Biochemist: The target is a Rhizobiaceae protein containing a primosomal protein N' 3' DNA-binding domain, and the binder is an antibody Fv.

Target: MTEATALLVAAVKFKWQKDDKTYDYFIPNGLAPLVEVGRKVVVETARGETTVEVVSIKSESEKAQKTILRIVEPEVADEGEKA

Starting design: VH: QVQLQESGPGLVAPSQSLSITCTVSGFSLTSYQVNWVRQPPGKGLEWLGMISVAGSTQYNSALKSRLSISKDNSKSQVFLKMNSLHTDDTARYYCARQYYTALDYWGQGTTVTVSS VL: DIVLTQSPASLSASVGETVTITCRASGNVLRVLAWYQQKQGKSPQLLVYYTDKLADGVPSRFSGSGSGTQYSLKINSLQPDDFGSYYCQHDLYLSTFGGGTKLEIK

In silico complex, binder last:
Amino acid sequence: MTEATALLVAAVKFKWQKDDKTYDYFIPNGLAPLVEVGRKVVVETARGETTVEVVSIKSESEKAQKTILRIVEPEVADEGEKA
Amino acid sequence: QVQLQESGPGLVAPSQSLSITCTVSGFSLTSYQVNWVRQPPGKGLEWLGMISVAGSTQYNSALKSRLSISKDNSKSQVFLKMNSLHTDDTARYYCARQYYTALDYWGQGTTVTVSS
Amino acid sequence: DIVLTQSPASLSASVGETVTITCRASGNVLRVLAWYQQKQGKSPQLLVYYTDKLADGVPSRFSGSGSGTQYSLKINSLQPDDFGSYYCQHDLYLSTFGGGTKLEIK
Repeated sequence: MTEATALLVAAVKFKWQKDDKTYDYFIPNGLAPLVEVGRKVVVETARGETTVEVVSIKSESEKAQKTILRIVEPEVADEGEKA
Repeated sequence: QVQLQESGPGLVAPSQSLSITCTVSGFSLTSYQVNWVRQPPGKGLEWLGMISVAGSTQYNSALKSRLSISKDNSKSQVFLKMNSLHTDDTARYYCARQYYTALDYWGQGTTVTVSS
Repeated sequence: DIVLTQSPASLSASVGETVTITCRASGNVLRVLAWYQQKQGKSPQLLVYYTDKLADGVPSRFSGSGSGTQYSLKINSLQPDDFGSYYCQHDLYLSTFGGGTKLEIK
């Protein structure tokens, strides 16, 4: 029996927002341990890659259609970082 | 700089257990996740499992009952254990660093032969 | 689990040709798909991640594309160093690899 793994969802806010609206992005399984509330992550939008902030993590979403692309690394995390 | 190196037993008898150590350098296990992948002779790559920075694990669903992955952050080592070996577990075993959603650095692999 | 089916299983091509390798997923992988090159006797090396993003140091003659369940790796102007095996991998759920494509010199 194949066990289905449900993806977690990051609810994010864009830097320019002043309201409480959030936007949902799936969290790829390999990134899930690195995502927490307050984390800056990168998503792809119609205008390109954009850094956003995770404001909550949800177990499901009716509106998520895209995924988080990566975590924004701390400024001093150059151990093994790609140049 | 970034390196991963696997060390294993070479030859193991059927029904015994396999233990492989992945020693990493150039990065911290507190910052990067590590995956295990194997490749039987002349065949393709098979994902075995991974261990997260916090120590949580995921395993290939077909092999889950026989696999255990652990690590020691202070020694920069990741461990793979596989129980109840069969001859078709003969393969080259790799550890690889996870970068976001892909495996960007791989060890050279270590060959394990399961034979009586 | 998501099954990745690569085609063709093998192909022969000449230096300078352009080839395309495909990877079909049994379910939507939301573009979380990578490509690896493995030369004879060597470890795999990352070429492409998240469908179309080139890993550092990978020549621009490699390109990836796709969405949903259909993905491709295109290699323009084959060089002698490009012959070997190619694997796709998804990492959206529990990770899996495709069966591989062996690219041989004609």

How does it sit?

Structural biologist: Structures and binding effects here are model predictions, so experiments might disagree. Numbering is sequential along each chain; H: and L: mark the antibody's heavy and light chains, and unprefixed residues are the target's. Both chains meet the stretch from P28 to L34, hydrogen bonding to N29 and G30. The light chain also covers T5, L7, F26, T67 and L69, and L:K53 forms a salt bridge with E49.

Biochemist: What does L:L30S + L:D56Y do?

Structural biologist: It is predicted to impair binding. L:L30 rests against F26 and T67, and serine offers less hydrophobic surface; L:D56 has no steady contact. The mutant cannot be placed reliably, so that explanation is an inference.

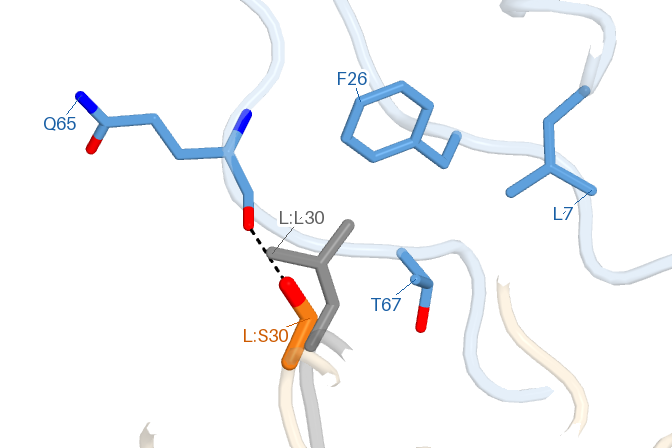
L:L30S near L7, F26, Q65 and T67, with the old side chain gray, the new orange and target residues blue. Dashes in these pictures mark polar contacts in a single prediction; the discussion ignores those that don't recur across predictions.

Biochemist: And H:Q33E + L:D91N?

Structural biologist: The calculation disfavors it, leaving the pose uncertain. H:Q33 hydrogen bonds to the G30 backbone and touches P33, while L:D91 only grazes P28, N29 and G30. Glutamate lacks glutamine's hydrogen-bond donor, though either change could be responsible.

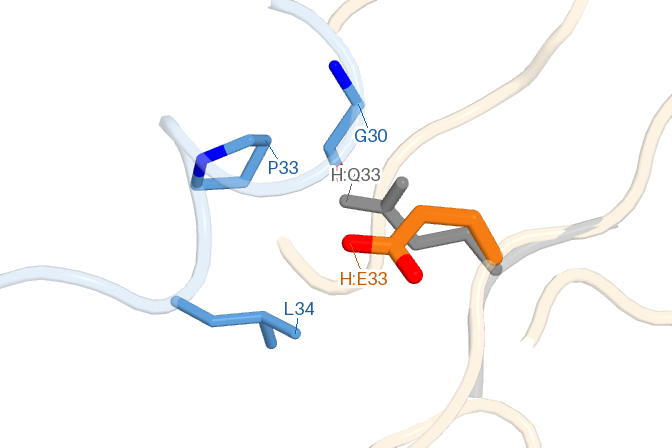
H:Q33E, overlaid on the parent pose, with G30, P33 and L34.

Biochemist: What about H:Q58N + L:V32Y?

Structural biologist: Binding is predicted to be impaired, with no dependable pose. Asparagine may be too short to keep the hydrogen bond from H:Q58 to N29, and tyrosine too large where L:V32 meets P28 and T67.

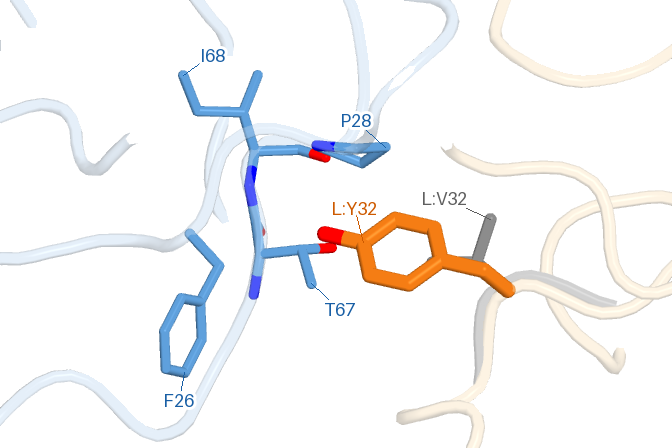
L:V32Y, overlaid on the parent pose, with F26, P28, T67 and I68.

Biochemist: L:D91T alone?

Structural biologist: It is disfavored by the calculation, and its placement is unresolved. The aspartate's faint contacts do not explain why.

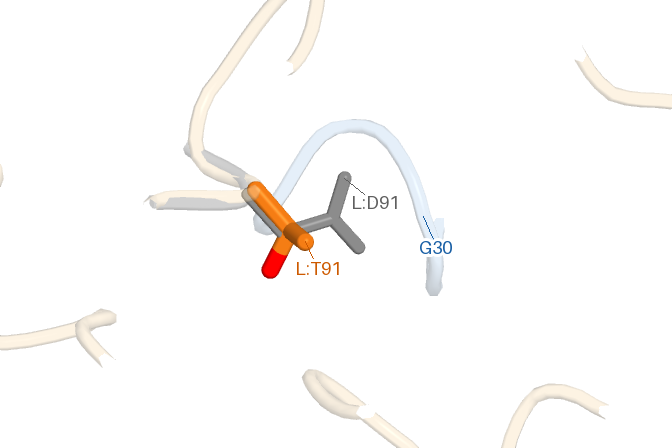
L:D91T, overlaid on the parent pose, with G30.

Biochemist: How does H:F27R + L:V32D fare?

Structural biologist: The pair is predicted to impair binding and yields no trustworthy pose. Aspartate would put a charge against the nonpolar ring of P28. H:F27 has no steady target contact, but replacing it might disturb CDR-H1.

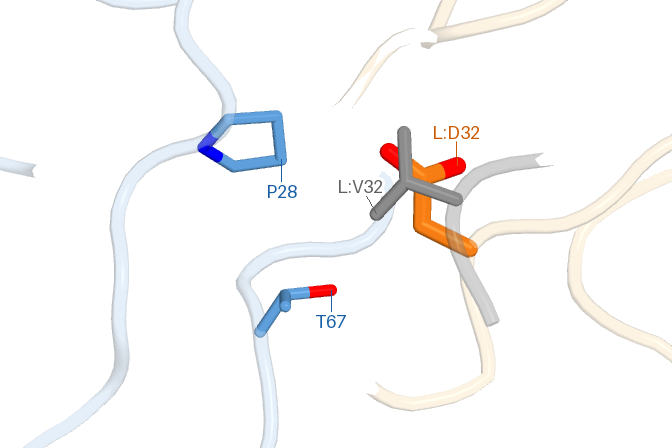
L:V32D with P28 and T67.

Biochemist: And L:Y93R?

Structural biologist: Predicted binding is essentially unchanged. Tyrosine lies against T5 and L7; arginine keeps the L7 contact, hydrogen bonds to the T5 backbone and bonds to N29 through its own backbone. The exchange seems even, and the parent sequence stays.

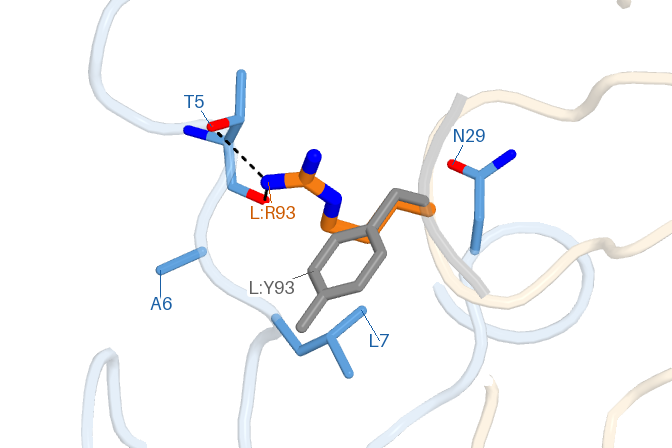
L:Y93R with T5, A6, L7 and N29.

Biochemist: What of H:Q33S + L:V32D?

Structural biologist: The calculation disfavors this pair and cannot settle its pose. Serine probably falls short of G30 and P33, while aspartate again replaces the valine beside P28. Their effects cannot be separated.

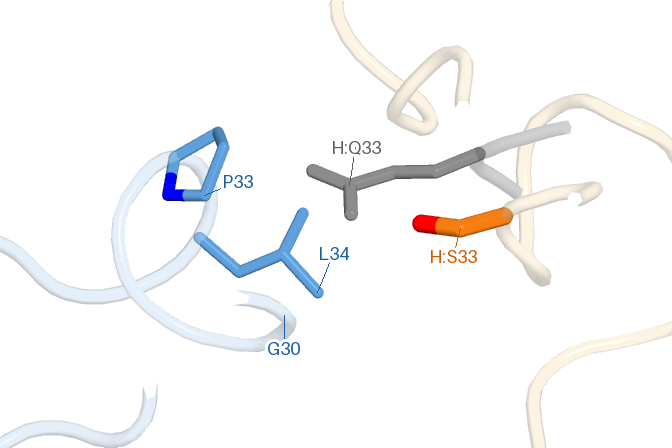
H:Q33S with G30, P33 and L34.

Biochemist: L:V32M by itself?

Structural biologist: It is predicted to impair binding, with the pose in doubt. Methionine is hydrophobic too, so the spot by P28 and T67 may need valine's compact shape, which would fit the tyrosine and aspartate mutants as well.

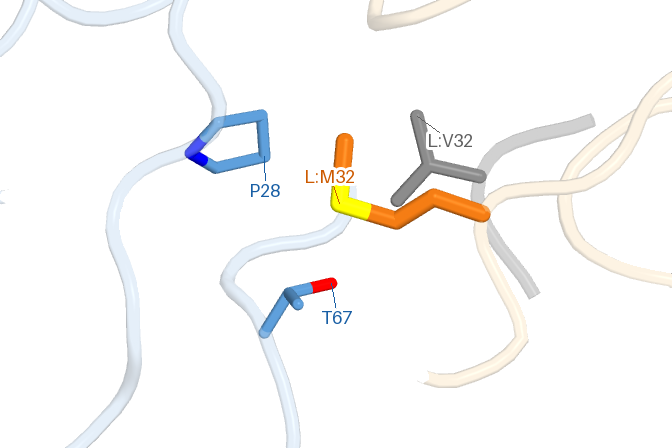
L:V32M with P28 and T67.

Biochemist: How about H:S52R + H:Q58L?

Structural biologist: That is disfavored by the calculation, without a reliable placement. Arginine may crowd P33, which little H:S52 touches, and leucine cannot replace the side-chain hydrogen bond from H:Q58 to N29.

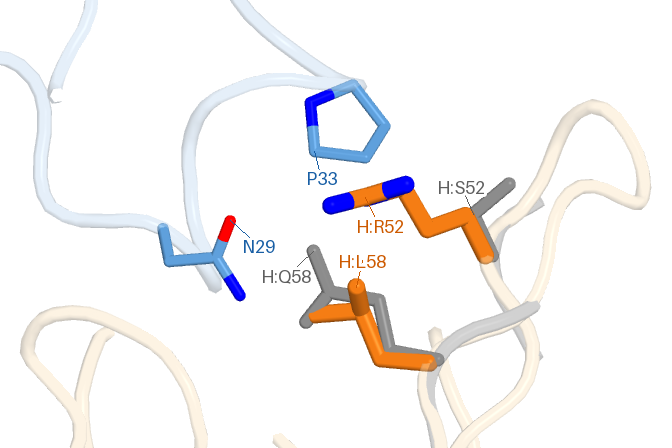
H:S52R + H:Q58L, overlaid on the parent pose, with N29 and P33.

Biochemist: And L:D91Y?

Structural biologist: Binding is predicted to be impaired, and the arrangement is unclear. Since threonine also fares poorly, bulk alone is an unlikely cause; the aspartate may supply polar chemistry needed near N29 and G30.

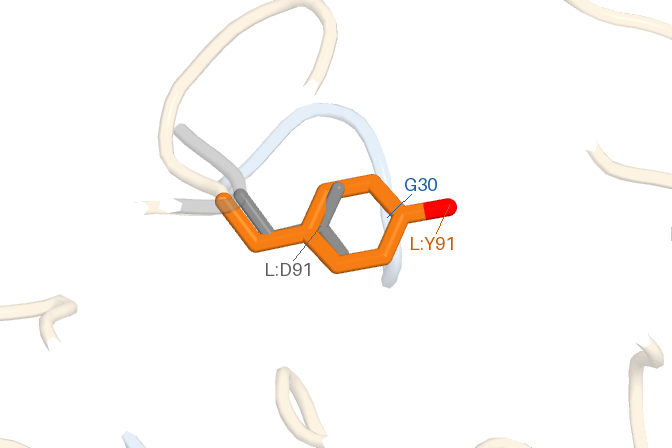
L:D91Y, overlaid on the parent pose, with G30.

Biochemist: What does H:Q33H do?

Structural biologist: It is predicted to improve binding greatly, and becomes the parent sequence. Histidine keeps the hydrogen bond to the G30 backbone and the P33 contact, and now also presses against G30 and L34. Its ring plausibly combines a donor with a flat surface suited to this helical patch. The pose shifts: H:Y100 gains contact with L34 and a hydrogen bond to E73, and L:D91 forms a backbone-to-backbone bond with N29.

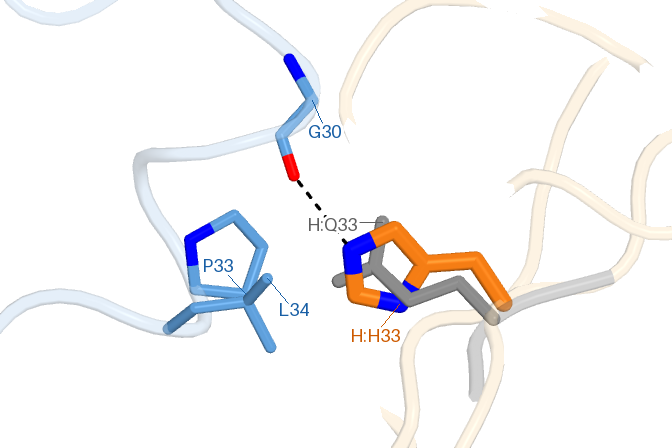
H:Q33H with G30, P33 and L34.

Biochemist: On that parent, H:T101L + L:Y93F?

Structural biologist: The calculation strongly disfavors it, and no clear pose emerges. H:T101 touches P28, where leucine may be too bulky. Phenylalanine keeps the ring that meets L7 but loses the hydroxyl. Either could matter.

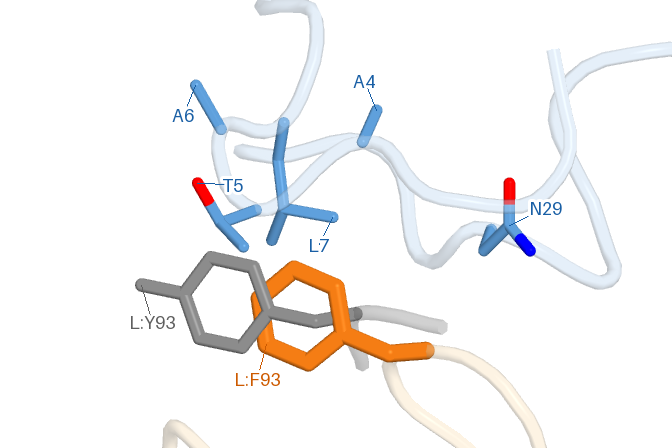
L:Y93F with A4, T5, A6, L7 and N29.

Biochemist: And H:T101K + L:K53H?

Structural biologist: This is predicted to impair binding severely, leaving the placement uncertain. Lysine brings length and charge beside P28, while the shorter, mostly neutral histidine probably cannot sustain the salt bridge from L:K53 to E49.

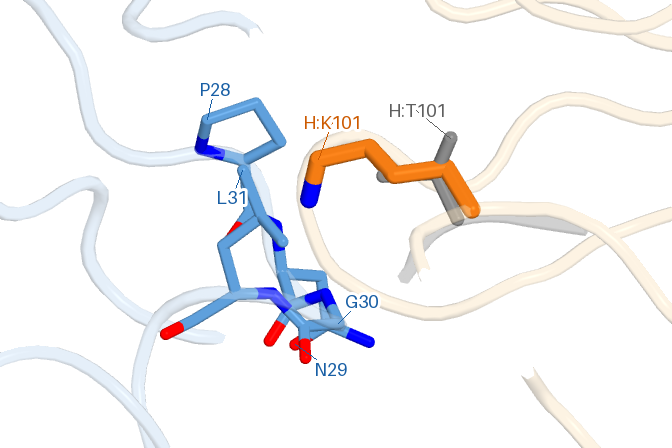
H:T101K, overlaid on the parent pose, with P28, N29, G30 and L31.

Biochemist: What about L:Y50R?

Structural biologist: It is heavily disfavored by the calculation, with no credible pose. Tyrosine hydrogen bonds to T67 while lying against L69, and flexible, charged arginine presumably cannot do both jobs.

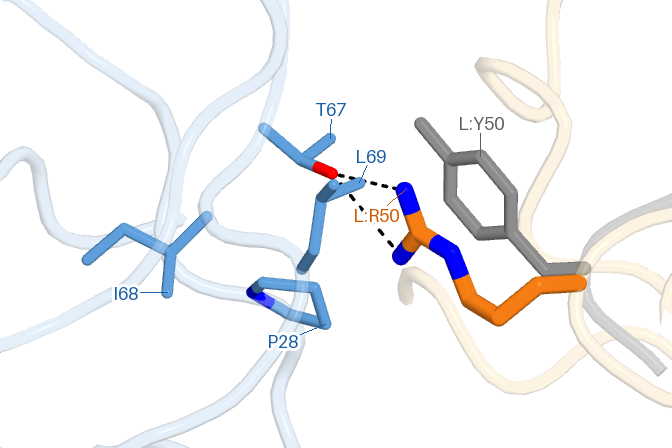
L:Y50R with P28, T67, I68 and L69.

Biochemist: L:L92Y?

Structural biologist: Binding is predicted to be sharply impaired, and the pose is unresolved. Leucine nestles against L7 and P28 while its backbone bonds to that of N29. A larger ring may push those backbones apart.

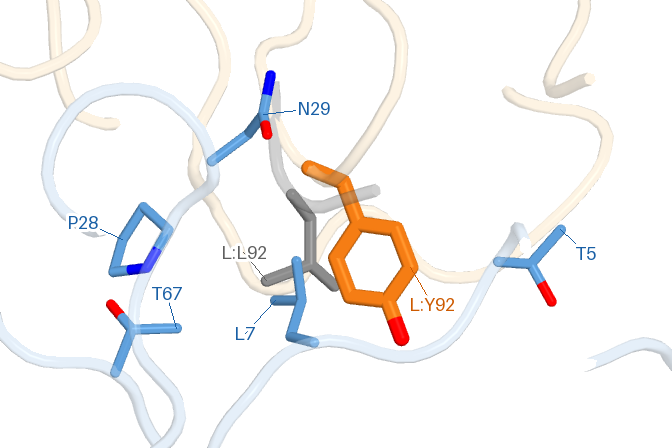
L:L92Y with T5, L7, P28, N29 and T67.

Biochemist: How does H:A54S + H:A102E fare?

Structural biologist: The calculation favors it, so both changes join the parent sequence. Neither position has a steady target contact before or after. The pose shifts and H:T101 loses its P28 contact, so the contacts do not explain the gain.

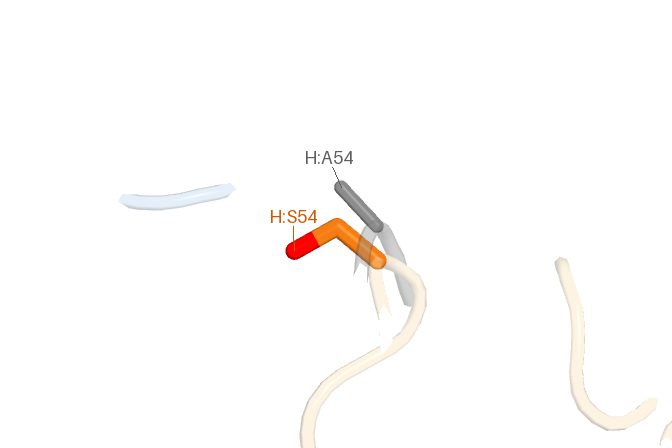
H:A54S, with no target residue close enough to be drawn.

Biochemist: And H:Y32N + H:Y100N?

Structural biologist: The pair is predicted to improve binding, and both changes are kept. H:Y32 only brushes E81 and K82, and its replacement makes no steady contact. H:Y100 by now touches L31, L34, R70 and I71, and hydrogen bonds to the I71 backbone; asparagine retains only L31 and R70. H:T101 regains P28, so smaller side chains may let the loops settle better, but neither change can be credited alone.

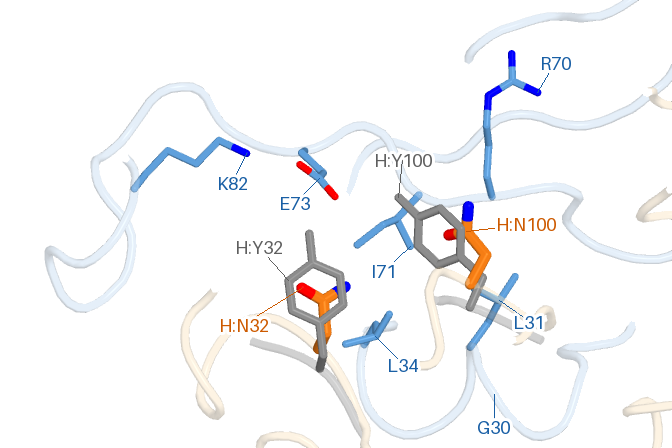
H:Y32N + H:Y100N with G30, L31, L34, R70, I71, E73 and K82.

Biochemist: Which design comes out best?

Structural biologist: The one carrying H:Y32N + H:Q33H + H:A54S + H:Y100N + H:A102E, with the light chain untouched. It is predicted to bind far better than the start, with a confidently modelled interface.

Final design: VH: QVQLQESGPGLVAPSQSLSITCTVSGFSLTSNHVNWVRQPPGKGLEWLGMISVSGSTQYNSALKSRLSISKDNSKSQVFLKMNSLHTDDTARYYCARQYNTELDYWGQGTTVTVSS VL: DIVLTQSPASLSASVGETVTITCRASGNVLRVLAWYQQKQGKSPQLLVYYTDKLADGVPSRFSGSGSGTQYSLKINSLQPDDFGSYYCQHDLYLSTFGGGTKLEIK

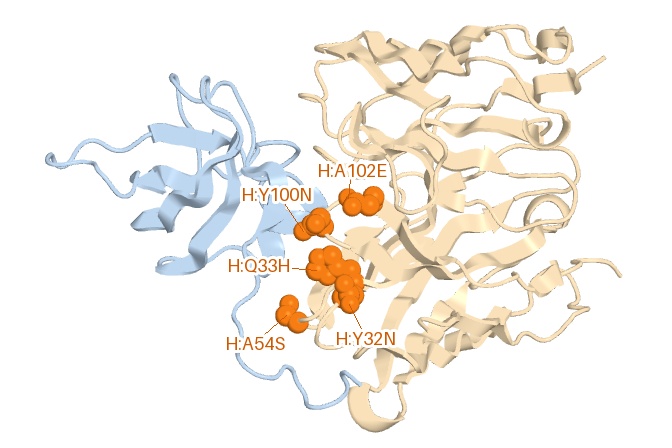
The final complex, with the target pale blue, the binder pale orange and changed side chains as orange spheres.

Biochemist: So what does this target want from a binder?

Structural biologist: The predictions favor hydrogen bonds to N29 and G30, surrounded by closely fitted nonpolar contacts. Histidine at H:33 is the clearest gain, bonding to G30 and covering P33 and L34. H:Q58 bonds to N29, and L:D91 ends up bonding to both N29 and G30. Around P28, the calculation prefers compact L:V32 and leucine at L:92; along T67 and L69, it prefers tyrosine at L:50.

Paired changes give weaker support for keeping leucine at L:30 against F26, lysine at L:53 opposite E49, and small residues at H:52 and H:101. L:93 accepts tyrosine or arginine, and H:100 need not be aromatic. The predictions argue against adding bulk or charge beside P28, replacing L:D91, or giving up hydrogen bonds to N29 and G30.